User: Which surface of this archaeal CRAL-TRIO domain-containing protein does the antibody Fv cover?

Target: MIPPINVLFMGSGAVPQIVWAMKVRKERRQQLVDYIEEVGSRYPEGCPLLLLYDFIFMWHLSTRWLYDMLAQLRYERVVVCPRPFHYIVVRKGV

Starting Fv: VH: QVQLVQSGAEVKKPGSSVKVSCKASGGSSDWRLGAISWVRQAPGQGLEWMGGIFLISGRANYAQKFQGRVTITADESTSTAYMELSSLRSEDTAVYYCARAEESLEFPVWGQGTTVTVSS VL: DIQMTQSPSSVSTSVGDRVTITCRASQDIYTMLAWYQQKPGKAPKLLIYDASTLESGVPSRFSGSGSGTDFTLTISTLQPEDFATYYCQQDFDLTLTFGGGTKVDIK

In silico complex, binder last:
């Protein structure tokens, strides 16, 4: 499942437009985490890197952004890489 | 264990189009958990990536050289990917391969190749 | 696009020799590099991925090393079935590219 644009509006009911806009900018990292968790729950070995390439292609993000973000998420122990090219969310980050 | 079987050889005239199929069979993996790339090789030449498609999103990416001439599609119901190359020239005479990736964009599984000959 | 420069373009060698093939990327690709072997009339065969990890079933005489921009494929003791053309491929960028190939021929 590819996350649709409406994922960016999930928490935006009564939220002011400025706070909503800041939340959207802040949420690219969280959108990646949510994607890994959603996809990873369907695959016992974790979310394959291939699907993360599909994610960044869909959102026009760079591969360097992806690698930097995965490194940060692993350092913060939000994501683990239990075998090469596979990622699992173990703790939702801030 | 996954096998890719491509459509047969084709002889085409300059200016026409060719559409090559790549059918996946066997294996136990979800067909959509993967990507298909198309790679060609002119006689005596190296491997040239033309483009590929992410099967879960259906999005295709193309090499700049083939911009506007190549279209890559997939049909989940038949586990078949397609590559169509238009406005054929004699330089397009080559063997066309499909290849499947599942974990990253390296290709452990390749089709047998489809020879396309463009002659006047 | 990331250019992959492969050298040498060909090498004449003998069974039992050590063969070294290099591949240079035009930018840092970390370890996102694969090596393929191709024999005439056949599809390429994946040998090595992630710069140094052997694909299942590939003989241990093949090895890969490198990271960043400079990568090496080594055949420690060339066998008769190893006469082929070898290609590197980067898979760091979504626009994939291959090196120009190295033909390993009998001397």
């Amino acid at each position: 499942m590819i996350p649709p644009i409406n994922v960016l509006f999930m928490g935006s009911g009564a939220v002011p437009q400025i706070v909503w806009a800041m939340k959207v900018r802040k949420e690219r990292r969280q959108q990646l985490v949510d994607y890994i968790e959603e996809v990873g729950s369907r695959y016992p070995e974790g979310c394959p890197l291939l699907l993360l390439y599909d994610f960044i292609f869909m959102w026009h993000l760079s591969t360097r952004w992806l690698y930097d973000m995965l490194a940060q998420l692993r350092y913060e122990r939000v994501v683990v890489c239990p075998r090469p090219f596979h990622y699992i969310v173990v703790r939702k980050g801030v | 264990q996954v096998q890719l079987v491509q459509s047969g050889a084709e002889v085409k005239k300059p200016g026409s189009s060719v559409k090559v199929s790549c059918k996946a069979s066997g294996g136990s993996s979800d067909w959509r958990l993967g990507a298909i790339s198309w790679v060609r090789q002119a006689p005596g030449q190296g491997l040239e990536w033309m483009g590929g498609i992410f099967l879960i999103s259906g999005r295709a990416n193309y090499a700049q050289k083939f911009q506007g001439r190549v279209t890559i599609t997939a049909d989940e119901s038949t586990s078949t990917a397609y590559m169509e190359l238009s406005s054929l020239r004699s330089e397009d005479t080559a063997v066309y391969y499909c290849a499947r990736a599942e974990e990253s964009l390296e290709f452990p599984v390749w089709g047998q190749g489809t020879t396309v000959t463009v002659s006047s | 696009d990331i250019q992959m420069t492969q050298s040498p373009s060909s090498v004449s060698t003998s069974v039992g020799d050590r063969v070294t093939i290099t591949c240079r990327a035009s930018q840092d690709i970390y370890t996102m590099l694969a090596w393929y072997q191709q024999k005439p009339g056949k599809a390429p065969k994946l040998l090595i991925y992630d710069a140094s990890t052997l694909e299942s079933g590939v003989p241990s005489r093949f090895s890969g090393s490198g990271s960043g921009t400079d990568f090496t494929l080594t055949i420690s003791t060339l066998q008769p079935e190893d006469f082929a053309t070898y290609y590197c491929q980067q898979d760091f960028d979504l626009t994939l590219t291959f090196g120009g190939g190295t033909k390993v021929d009998i001397k």

Model: A largely helical, hydrophobic patch including target L50, Y53, F57 and Y67, with charged D54 and R64, and loops bearing Y43, F85 and H86. Numbering is sequential along each chain. All structures and outcomes here are computed predictions, not measurements.

User: What does VH E103P do?

Model: It is expected to help. This CDR-H3 position gives up a salt bridge to target R83 but keeps its backbone hydrogen bonds with L49 and L50 and its contact with F85 and H86. Proline may stiffen the loop in a suitable shape. The substitution enters the parent sequence.

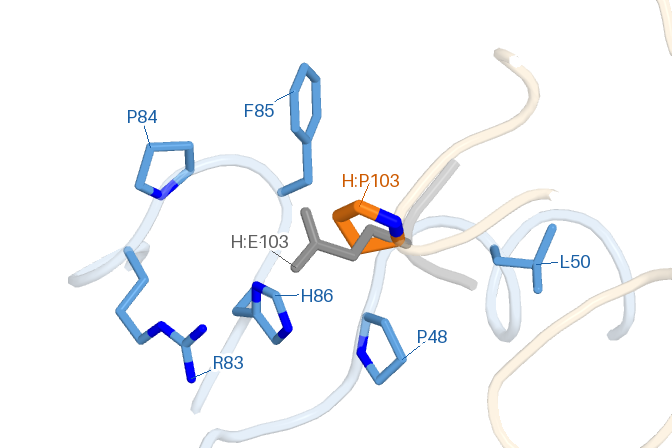
VH E103P beside target L50, R83, F85 and H86, with the old side chain gray, the new orange and target residues blue. In every panel, a dashed line is a polar contact in that particular model; the text follows the consensus of the predictions, so the two can differ.

User: And VH A35S + VL F92W?

Model: This pair should help too, and both are kept. VH S35 touches target L50 as alanine did. In CDR-L3, the larger tryptophan extends from target T63 to R64 and Y67 and adds a backbone hydrogen bond to Y53. That coverage may explain the gain, though neither substitution is tested alone.

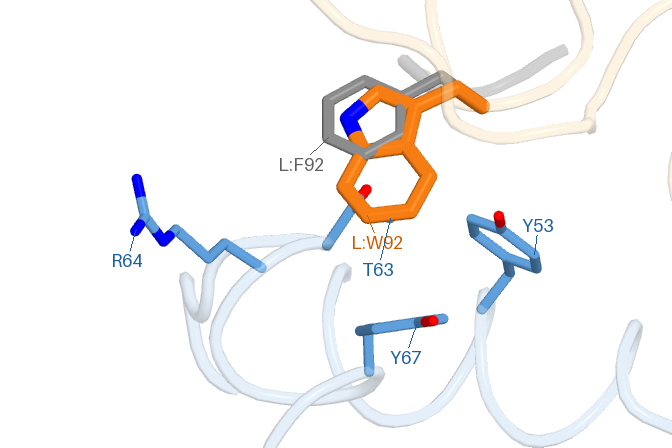
VL F92W with target Y53, T63, R64 and Y67.

User: How about VH F54L + VL Y49G + VL D91N?

Model: The mutant is expected to hurt badly. In CDR-H2, leucine loses the phenylalanine's contact with target L50. The framework glycine leaves target F85, and VL N91 lacks the backbone hydrogen bond to target Y53. Any of these could contribute.

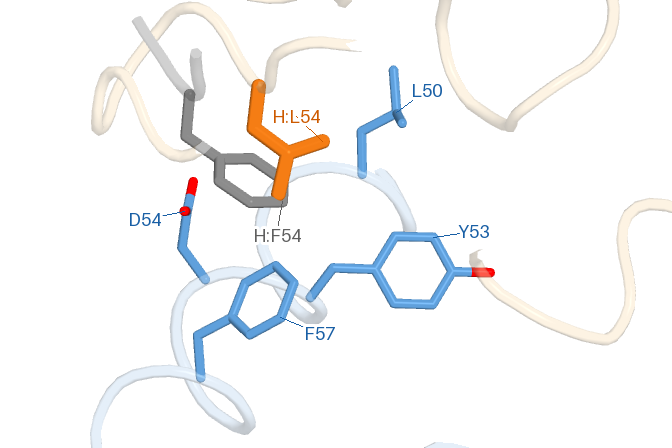
VH F54L with target L50, Y53, D54 and F57.

User: VH S104A?

Model: No real change is predicted, so the parent sequence stays. Alanine meets target F85 as serine does, suggesting the hydroxyl is dispensable.

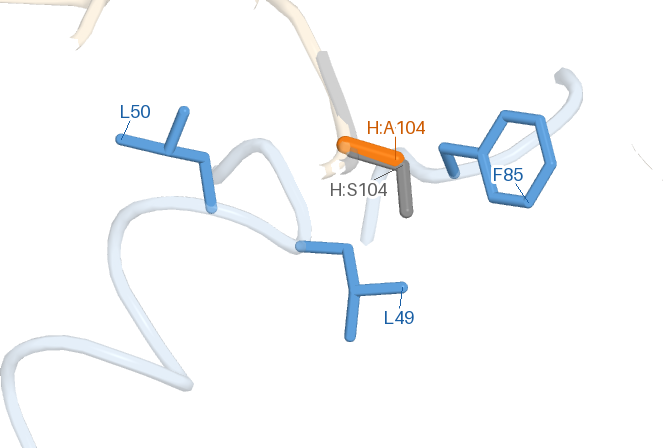
VH S104A near target L49, L50 and F85.

User: What about VH S104A + VH E106F + VL M32K?

Model: Together they are expected to help, and all join the parent sequence. VH A104 still touches target F85, and VH F106 now rests against that ring, which glutamate only grazed. VL K32 in CDR-L1 reaches target Y67, unlike methionine. Since VH S104A alone is neutral, the gain probably involves one or both new contacts with aromatic rings.

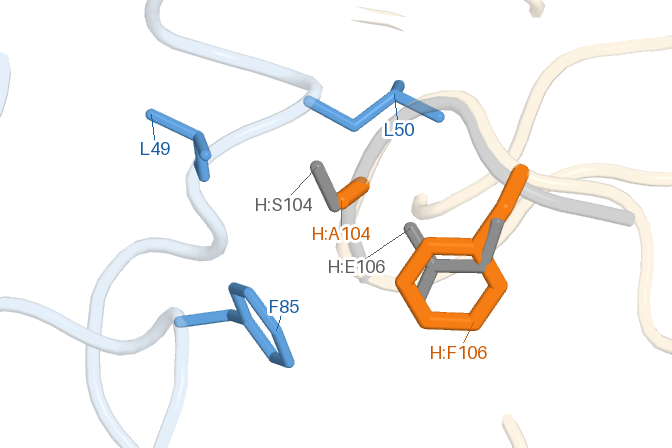
VH S104A and E106F near target L49, L50 and F85.

User: Does VH R32N matter?

Model: It should make little difference. Arginine only brushes target L51, and asparagine brushes Y43 and L51, so this CDR-H1 position seems peripheral.

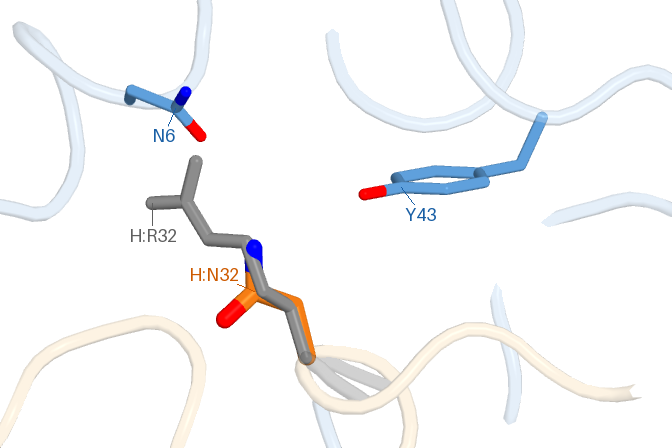
VH R32N near target N6 and Y43, with the old binder overlaid on the new pose.

User: VH G34P + VH A101V + VL L94F?

Model: Expect these to hurt considerably. Proline and valine both make firmer contact with target L50, but VL F94 retains only F57, where leucine also reached Y53 and I56. CDR-H1 also slips off target Y43, perhaps because proline restricts its backbone.

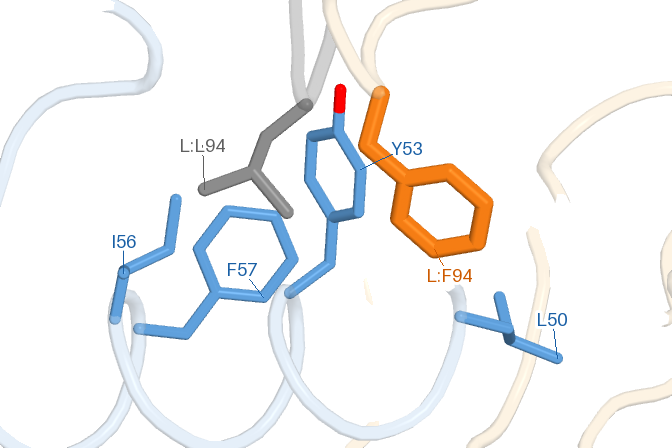
VL L94F with target L50, Y53, I56 and F57.

User: What happens with VH L105M + VL Y30R?

Model: The prediction hardly moves. Methionine covers target L50 and Y53 like leucine. VL R30 replaces a hydrogen bond to target R64 with a nearby like charge, and the contacts do not explain why this is tolerated.

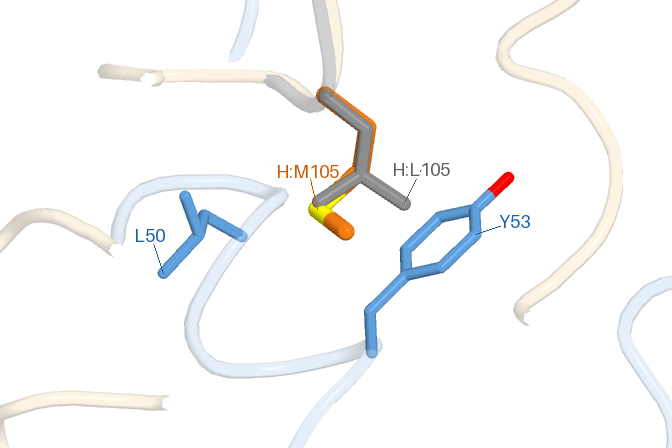
VH L105M with target L50 and Y53, with the old binder overlaid on the new pose.

User: And VH A60I + VL D91K?

Model: They are expected to hurt severely, and the model cannot place the Fv reliably. In the parent sequence, VH A60 skims target F57 and VL D91 has a backbone hydrogen bond to target Y53. Added bulk or reversed charge could be responsible.

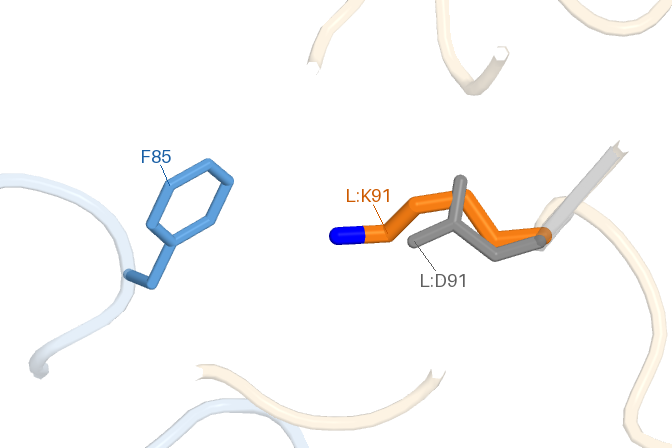
VL D91K and target F85, with the mutant overlaid on the parent pose.

User: How does VH F54A + VH P103F fare?

Model: This should hurt a great deal. Alanine abandons the ring's seat on target L50, Y53 and F57, scarcely reaching D54. VH F103 still meets target F85 and H86 but loses the backbone hydrogen bond with L49. The salt bridge from VH R59 to target D54 also disappears.

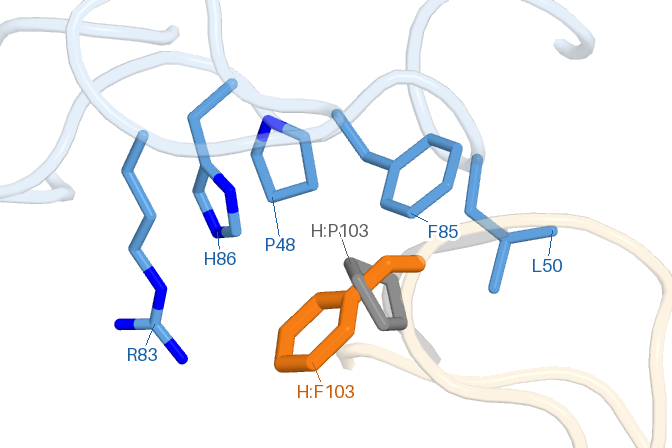
VH P103F with target P48, L50, R83, F85 and H86.

User: VH D30M?

Model: It is expected neither to help nor to hurt. Methionine loses the aspartate's hydrogen bond and close contact with target Y43, so that interaction appears optional.

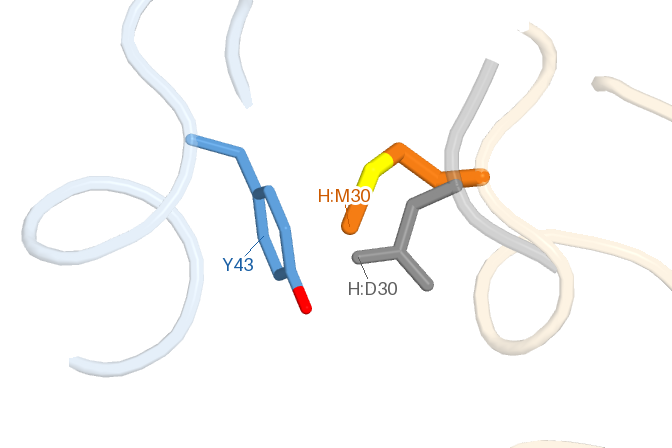
VH D30M beside target Y43.

User: What of VH F54I + VH P103S + VL K32R?

Model: These are predicted to hurt heavily. Isoleucine keeps only target D54 from the ring's contacts, and serine lets go of target L49, F85 and H86. VL R32 adds target F85 to Y67, apparently without compensating.

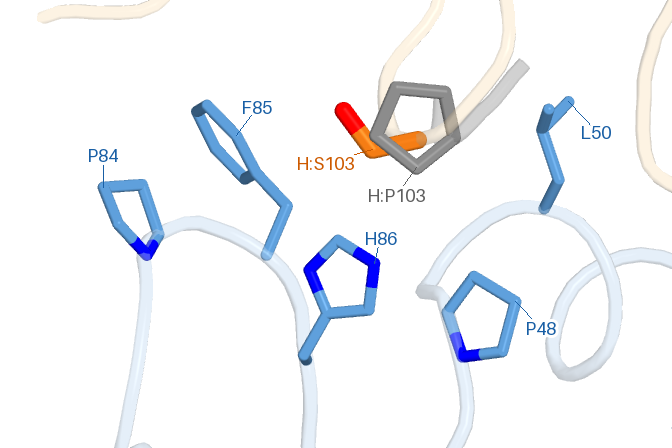
VH P103S with target P48, L50, F85 and H86.

User: VL Y49H + VL D50N?

Model: The expected effect is negligible. The framework histidine and CDR-L2 asparagine both lie against target F85, like the residues they replace, suggesting some latitude here.

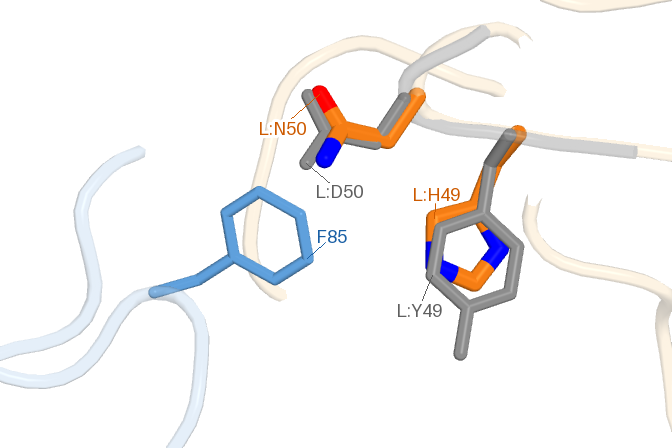
VL Y49H and D50N beside target F85.

User: What about VH N61L + VL K32D + VL L94F?

Model: This mutant is expected to hurt sharply, leaving no dependable pose to read. In the parent sequence, VH N61 and VL L94 share target F57, while VL K32 meets target Y67. Crowding around F57 or the charge reversal might be the cause.

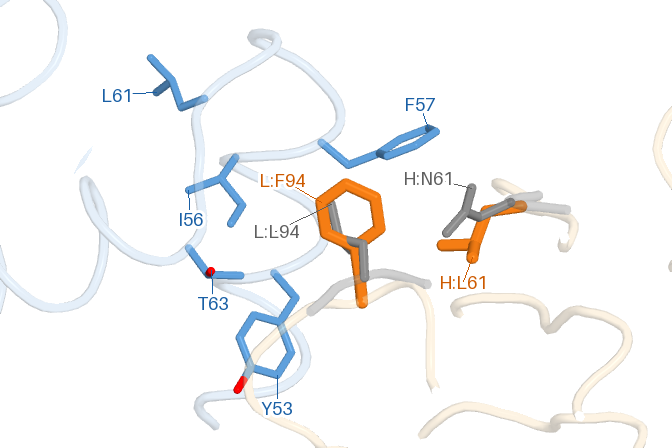
VL L94F and VH N61L near target Y53, I56 and F57.

User: And reverting with VH P103E + VL W92F?

Model: That should hurt. Glutamate regains its salt bridge to target R83, while phenylalanine loses the backbone hydrogen bond to target Y53 and the packing against T63. The salt bridge seems not to repay the loss of proline and tryptophan.

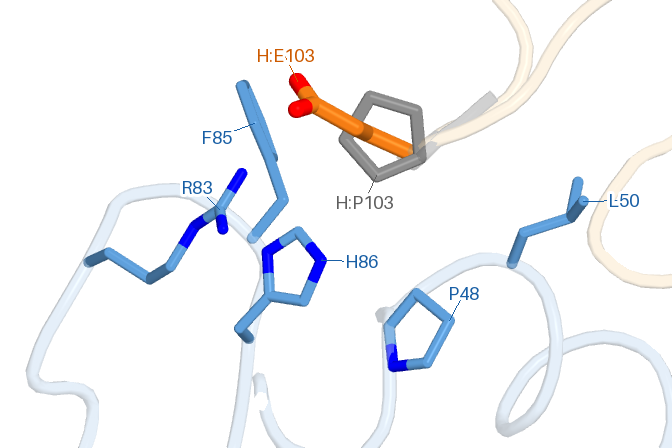
VH P103E with target L50, R83, F85 and H86.

User: VH F54I + VL D91N + VL W92F?

Model: The combination is expected to hurt. Isoleucine makes only glancing contact with target L50, Y53 and D54. Both VL positions trade backbone hydrogen bonds to target Y53 for bonds to Y67, suggesting that CDR-L3 shifts.

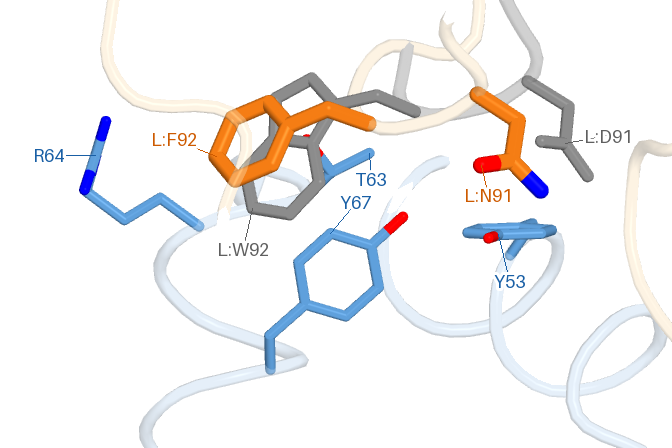
VL W92F and D91N with target Y53, T63, R64 and Y67.

User: How about VH F54V + VL L94K?

Model: It is predicted to hurt greatly, and the Fv docks differently. Valine leaves target L50 and Y53, sitting against D54, F57 and M58. Lysine moves to target M58, W59 and H60, possibly because its charge suits the leucine's hydrophobic site poorly.

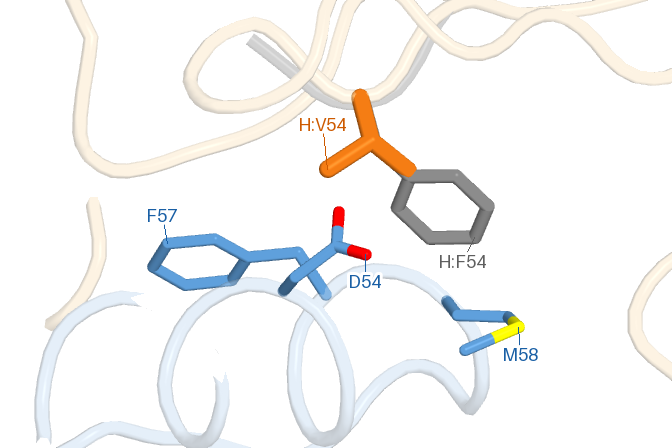
VH F54V with target D54, F57 and M58, with the old binder overlaid on the new pose.

User: VH L105A?

Model: Essentially no change is expected. Leucine lies against target L50 and Y53, whereas alanine just skims L50, so this contact seems to contribute little.

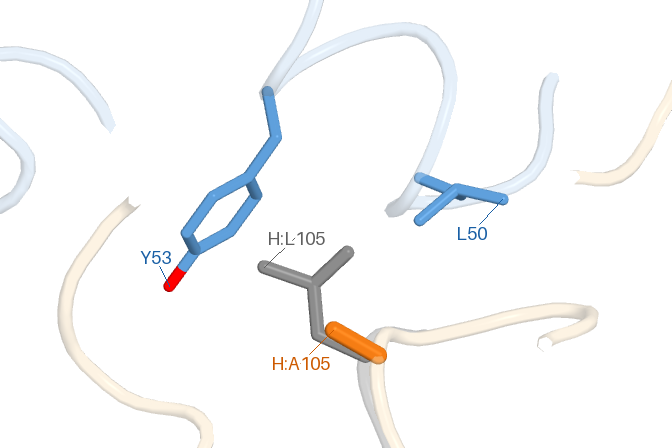
VH L105A with target L50 and Y53.

User: Which design comes out best, and what does this target want?

Model: The best carries VH A35S + E103P + S104A + E106F and VL M32K + F92W, and is predicted to bind far better than the starting Fv.

Its sequence: VH: QVQLVQSGAEVKKPGSSVKVSCKASGGSSDWRLGSISWVRQAPGQGLEWMGGIFLISGRANYAQKFQGRVTITADESTSTAYMELSSLRSEDTAVYYCARAEPALFFPVWGQGTTVTVSS VL: DIQMTQSPSSVSTSVGDRVTITCRASQDIYTKLAWYQQKPGKAPKLLIYDASTLESGVPSRFSGSGSGTDFTLTISTLQPEDFATYYCQQDWDLTLTFGGGTKVDIK

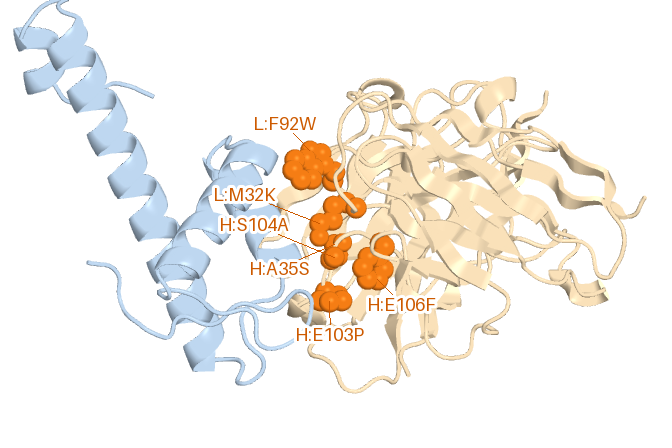
The final complex, with the target pale blue, the binder pale orange and side chains that differ from the start as orange spheres.

The predictions favor proline at VH 103, with backbone hydrogen bonds to target L49 and L50, over a salt-bridging glutamate. They also favor rings against the hydrophobic surface: VH F54 on target L50, Y53 and F57, VL W92 across target T63, R64 and Y67, and VH F106 on target F85. VL L94 fits against target Y53, I56 and F57, and VL K32 against Y67. Apart from the proline, these preferences rest on combined substitutions.

VH 30, 32, 104 and 105 and VL 30, 49 and 50 tolerate the replacements tried. The predictions argue against smaller aliphatic residues at VH 54, phenylalanine or lysine at VL 94, and replacing VL D91: every mutant containing one is expected to hurt, although none isolates the cause.